The site on this target, a bacterial Roadblock/LAMTOR2 domain-containing protein, posed a problem of mixed chemistry. Its helices and strands carried greasy side chains among lysines, an arginine and uncharged polar groups, so a binder had to cover nonpolar surface without leaving polar atoms stranded away from water.

Target sequence: MKVEEVTKIPKVLGAGLATDDGFVIESQFTVGYDSEKFASMAAQIVNRIKKSLNIEKTTSILYTSNSVFFIKNTEEGIFFVICQKDANLGLVKINIDKST

Starting design, a 94-residue minibinder: DPNDERLVVIVLADAPDGEFKKELVIMFFVFNHKTGIARQAKDREIRLPSRNDDPSVNLAVEMKPKYAYILFDGRLYRLDLDTYDLEFLADFSN

All structures and binding effects described here were computed predictions, and experiments might show something different.

The first variant made the swap A38→D in the binder's third strand, where alanine lay against target Q44 and formed a backbone hydrogen bond to it. With this swap made, the starting design was predicted to be the better binder of the two. The aspartate formed a salt bridge with target R48, but both contacts with Q44 disappeared, and binder F29 came away from target I45. The new charge pair probably did not repay the loss of a close fit.

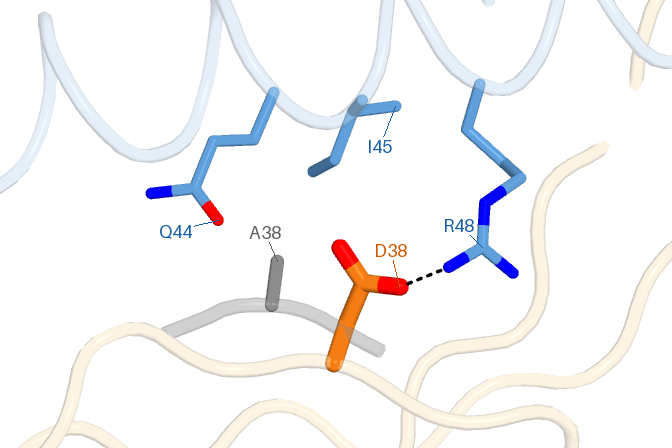
A38→D beside target Q44, I45 and R48, with the old side chain gray, the new one orange and target residues blue. In every panel, a dashed line is a polar contact in that particular model; only those that persist from model to model count as bonds in the text.

The next variant combined E5→Y, R47→T and M63→D. Binder E5 had grazed target S65, R47 had brushed target S52 and L53, and M63 had rested on target K85. Predicted binding after these swaps was reduced. Neither Y5 nor T47 kept a steady hold on the target, while D63 made a salt bridge with K85. The loss could not be assigned to any one swap.

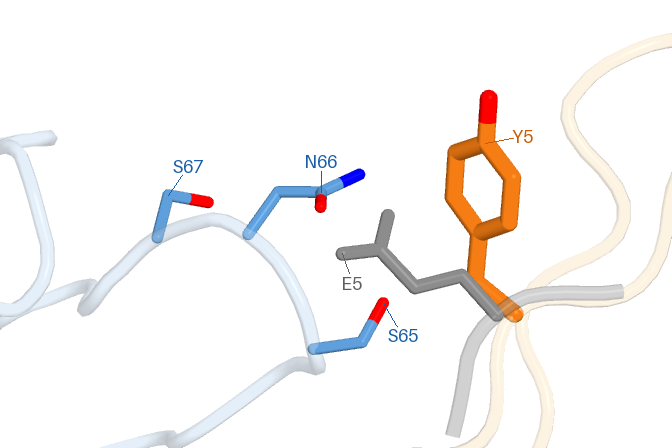
E5→Y, shown with target S65, N66 and S67.

E45→P changed a binder loop residue that had no lasting contact with the target. Swapping in proline left an about equally good binder in the prediction. Proline made no steady contact either. Elsewhere, binder L59 reached target Y63, while binder L7 and M63 left target M41 and K85. The loop apparently tolerated a stiffer, uncharged residue, but the swap was not kept.

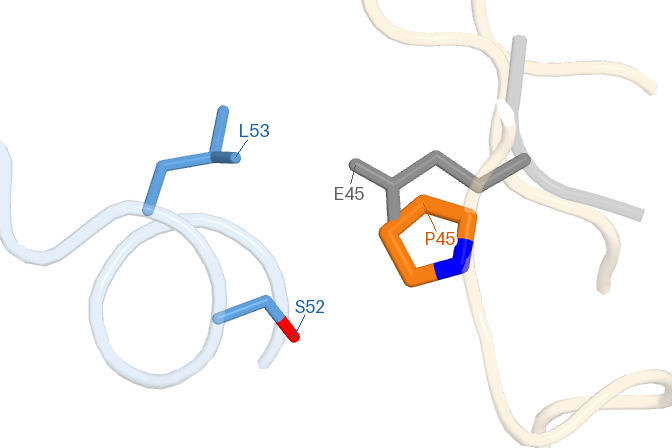
E45→P, shown with target S52 and L53.

R47→N replaced the arginine in the binder's fourth strand that skimmed target S52 and L53. It was expected to leave binding much as it was. Asparagine found no regular partner, and binder L7 lost touch with target M41. The arginine's glancing contacts probably contributed little.

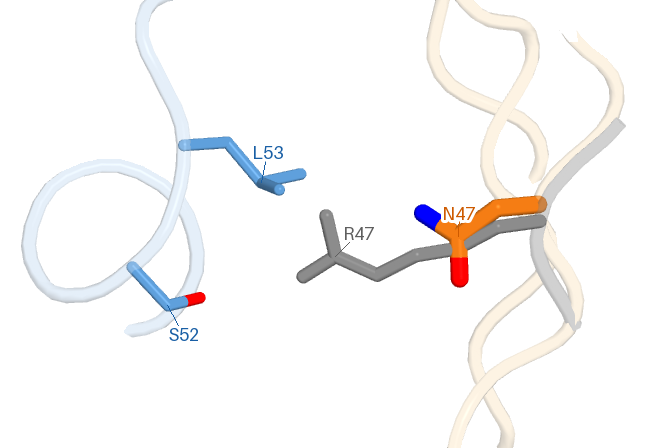
R47→N, shown with target S52 and L53.

M63→Q altered the fifth-strand methionine that leaned on target K85. With glutamine there, the variant was predicted to roughly match the best design so far, still the starting one. A backbone hydrogen bond to K85 took the place of the packing, which suggested an even trade.

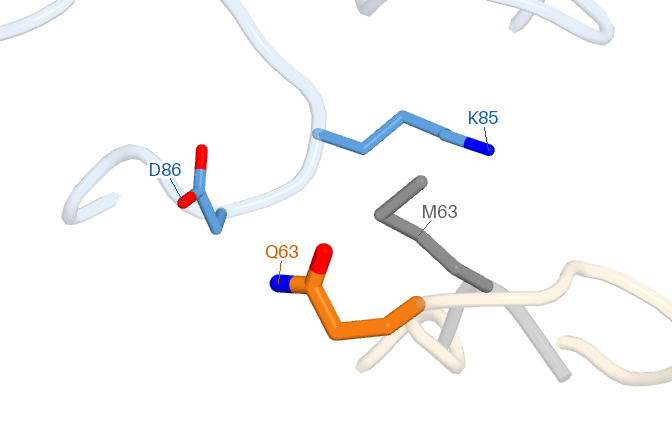
M63→Q, shown with target K85 and D86.

F31→M exchanged a ring in the binder's second strand that covered target K37 and M41. Modelled binding after the swap was weaker. Methionine kept M41 and reached target I45 but gave up K37. Binder L7 and V9 also lost their packing on M41 and I45, although binder H33 and A38 gained contacts. A broad, rigid ring may have filled this stretch of helix surface better than a flexible chain.

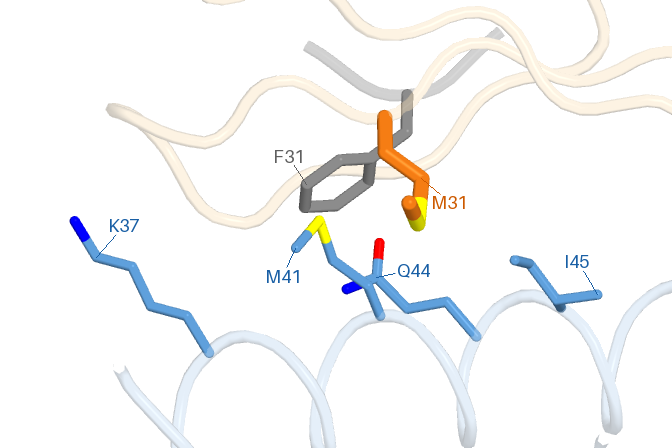
F31→M, shown with target K37, M41, Q44 and I45.

I10→V, K66→M and L81→V came together. Binder I10, in the first strand, had only fleeting contact with target I61, and the two loop residues had no steady target partners. Swapping in all three gave a binder predicted to be about as good as before. V10 made a backbone-to-backbone hydrogen bond with I61, M66 settled on target S65, and V81 stayed out of contact. Binder L59 also met target Y63. The added contacts brought no clear benefit, and the set was dropped.

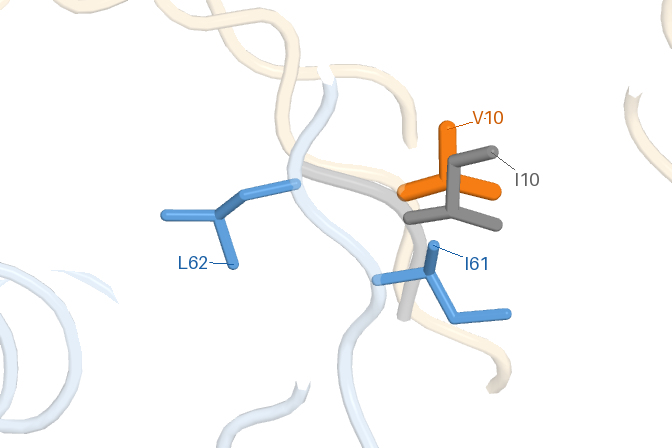
I10→V, shown with target I61 and L62.

F29→A changed the second-strand phenylalanine that lay across target I45 and R48. It was expected to weaken binding. Alanine held on to neither residue, and no other contacts changed. The ring had probably been shielding both the isoleucine and the hydrocarbon stem of the arginine, a span too wide for a methyl group.

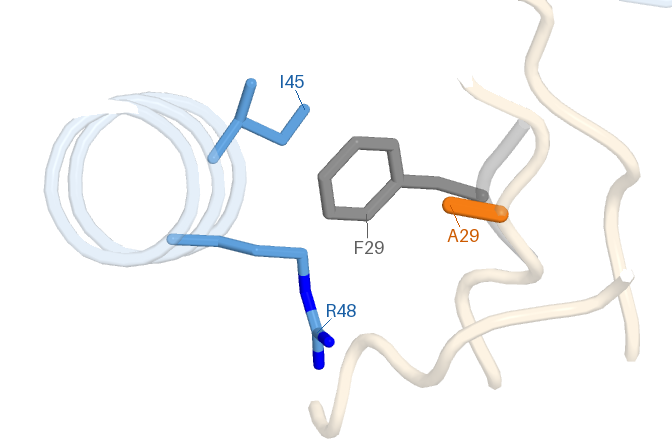
F29→A, shown with target I45 and R48.

M63→Y returned to the methionine resting on target K85. With tyrosine in place, the prediction put the variant about level with the best design so far. Like glutamine, tyrosine made a backbone hydrogen bond to K85. In this arrangement, the position seemed fairly indifferent to which of these uncharged side chains it carried.

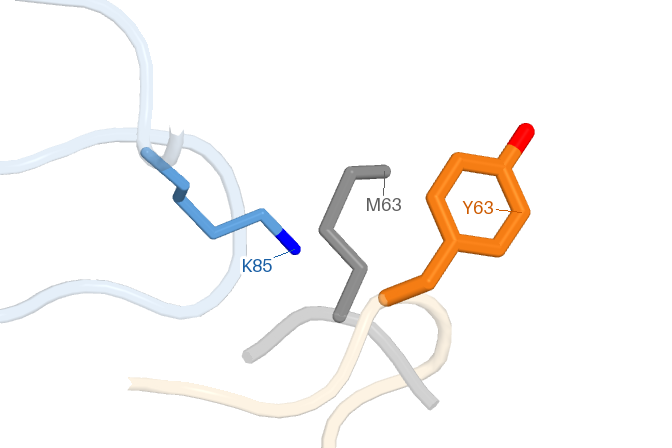
M63→Y, shown with target K85.

F29→Q put an amide where the ring had met target I45 and R48. Computed binding after the swap was reduced. Glutamine only brushed those residues, and binder Q40 lost its hydrogen bond to R48. Binder A38 gained a backbone hydrogen bond to R48 and binder A13 touched target I55, evidently without making up the difference. Together with the alanine result, this pointed to a need for broad nonpolar surface at position 29.

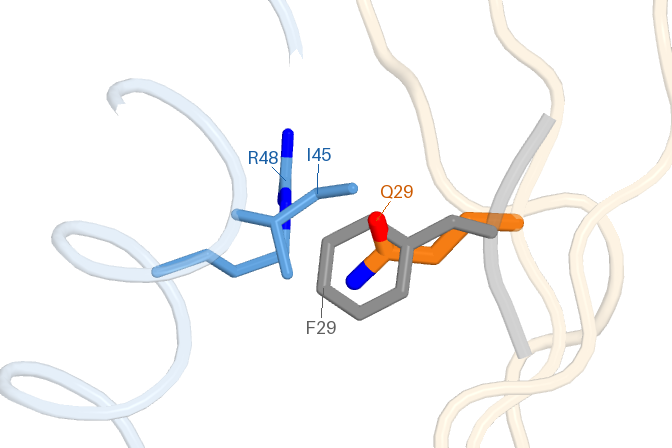
F29→Q, shown with target I45 and R48.

Another variant joined M27→T, G36→Q and V61→L. Binder M27 had sat against target I49, G36 had made a backbone hydrogen bond to target Q44, and V61 had just reached target K85. Swapping in the three left predicted binding about the same. T27 and binder V11 both lost I49, which binder F29 picked up. Q36 kept the hydrogen bond and added packing on target K37, while L61 lay against target Y63 and K85. Gains and losses may have cancelled, and the starting design remained the best design so far.

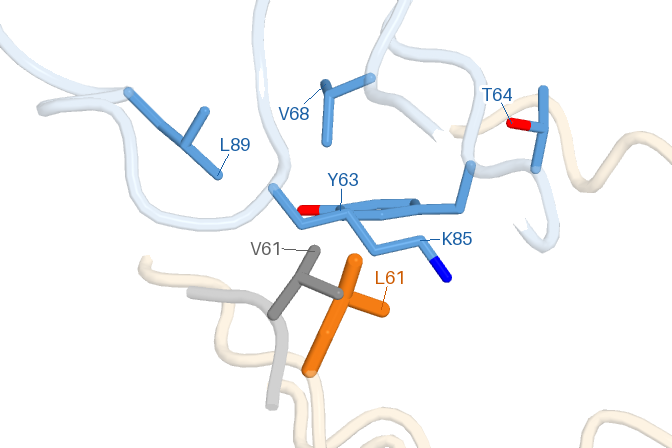
V61→L, shown with target Y63, T64, V68, K85 and L89.

L12→F changed a first-strand leucine that made only slight contact with target T59. It was expected to improve binding, and the variant became the best design so far. Phenylalanine packed against target T59 and I61, and its backbone hydrogen-bonded to that of T59. Binder I10 gained target Y63, while binder L7 and M63 left target M41 and K85. The larger ring probably helped seat the binder's first strand along the target's strand.

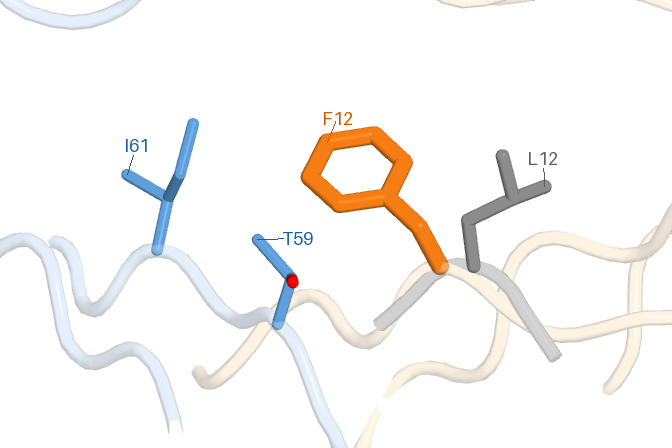
L12→F, shown with target T59 and I61.

With F12 carried forward, E5→W replaced a glutamate that now lay against target T64 and hydrogen-bonded to it. Once this swap was made, the best design so far was still predicted to be the better binder. Tryptophan lay on target F38 instead, binder I10 lost target Y63, and binder H33 lost its hydrogen bond to target K37. The bulky ring seemed to sacrifice a polar anchor and disturb the fit further away.

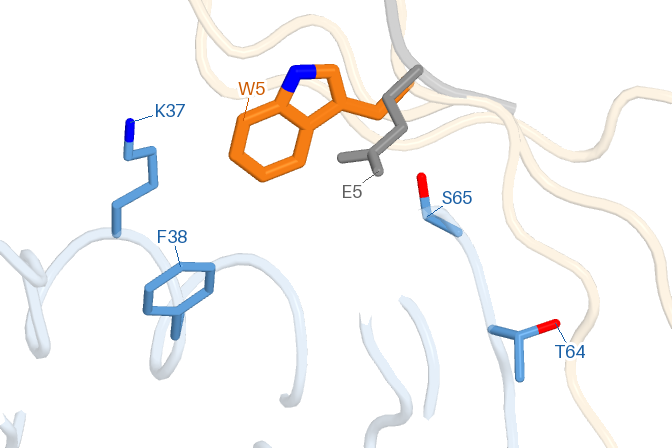
E5→W, shown with target K37, F38, T64 and S65.

L7→M, also made on the F12 design, changed a first-strand leucine that touched target T64. Predicted binding after the swap was greatly improved, and M7 was kept. Methionine held T64 and also reached target M41. Binder E5 added a hydrogen bond to target N66, and binder M27 extended onto target L53. The longer, unbranched chain probably bridged the target's helix and the loop after its strand, where leucine had managed only one at a time.

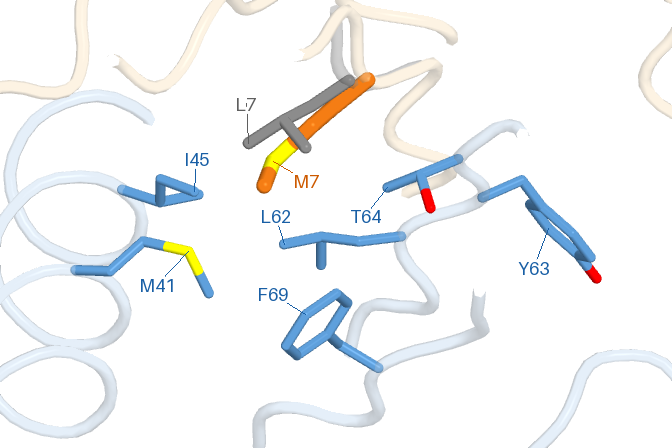
L7→M, shown with target M41, I45, L62, Y63, T64 and F69.

M63→F was made on the design carrying M7 and F12, in which binder M63 lay against target Y63 and T64. Swapping in phenylalanine left a far weaker binder in the prediction. The ring kept both contacts and added target S65, and binder L59 gained Y63. However, binder M27 lost target L53 and binder S56 lost its packing on target K93. Glutamine and tyrosine had been tolerated when this position faced target K85, so a rigid ring may have been harder to fit in the new setting. The contacts alone did not explain the size of the drop.

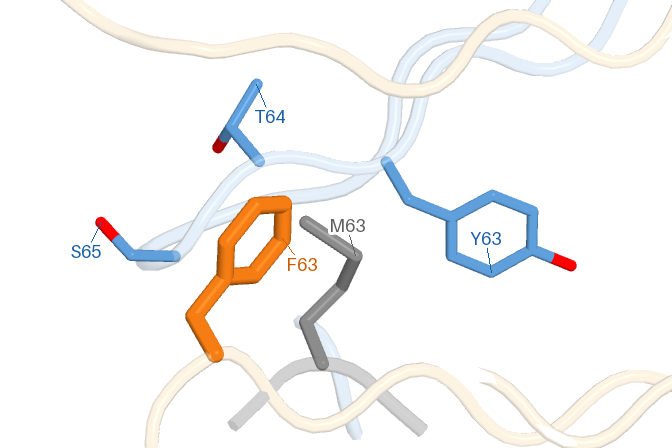
M63→F, shown with target Y63, T64 and S65.

I10→V, G18→P and L24→I were then added together to the design with M7 and F12. Binder I10 paired its backbone with target I61 and rested on target Y63, while G18 in a loop and L24 in the second strand had no steady target contact. The set was expected to improve binding and was kept. V10 made the same contacts as isoleucine, and P18 and I24 stayed off the target, so the contacts did not account for the gain. The swaps may have steadied the binder's own fold, but none could be credited alone, and I10→V had earlier been part of a set that made no clear difference.

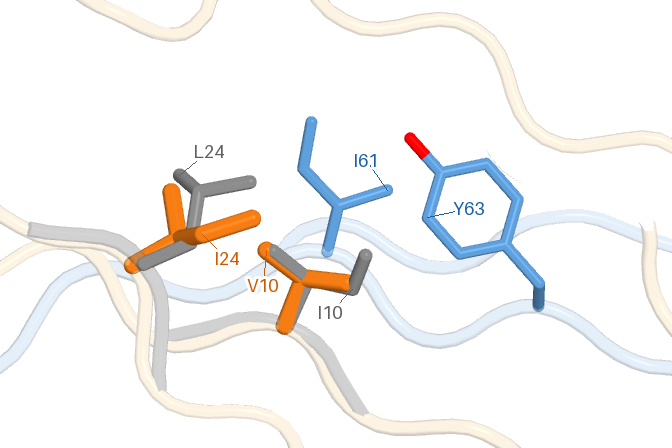
I10→V and L24→I, shown with target I61 and Y63.

The best design overall carried L7→M, I10→V, L12→F, G18→P and L24→I. It was predicted to bind far better than the start, and its interface was modelled with confidence.

Final sequence: DPNDERMVVVVFADAPDPEFKKEIVIMFFVFNHKTGIARQAKDREIRLPSRNDDPSVNLAVEMKPKYAYILFDGRLYRLDLDTYDLEFLADFSN

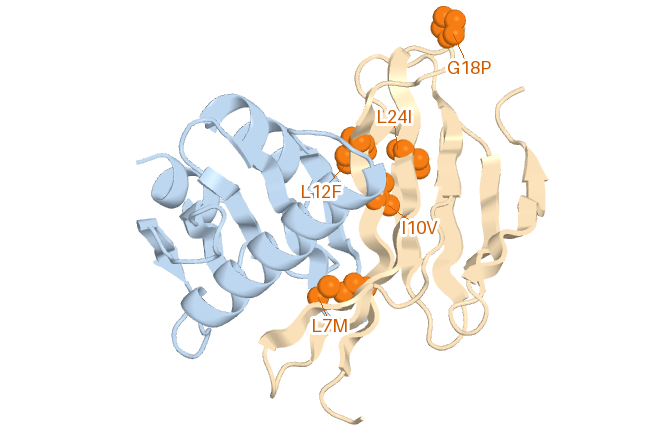
The whole final complex, with the target pale blue, the binder pale orange and the side chains that differ from the start as orange spheres.

The predictions favored a binder whose first strand paired with the target's strand, backbone to backbone, from binder V8, V10 and F12 to target Y63, I61 and T59. Along that strand they preferred an aromatic ring at 12, a long, flexible nonpolar chain at 7 to span target M41 and T64, and glutamate at 5 to hydrogen-bond with target T64 and N66. Over the helix, they favored phenylalanines at binder 29 and 31 and a small alanine at 38 next to target Q44, while nonpolar binder V11, V25 and M27 covered the patch formed by target I49 and L53.

They argued against shrinking or making polar the ring at binder 29, replacing the one at 31 with methionine, or putting aspartate at 38 or tryptophan at 5. Once binder position 63 faced target Y63 and T64, they strongly preferred methionine to phenylalanine. Neither variant that added a salt bridge was favored, and the modelled interface seemed to depend more on strand pairing and well-fitted nonpolar side chains.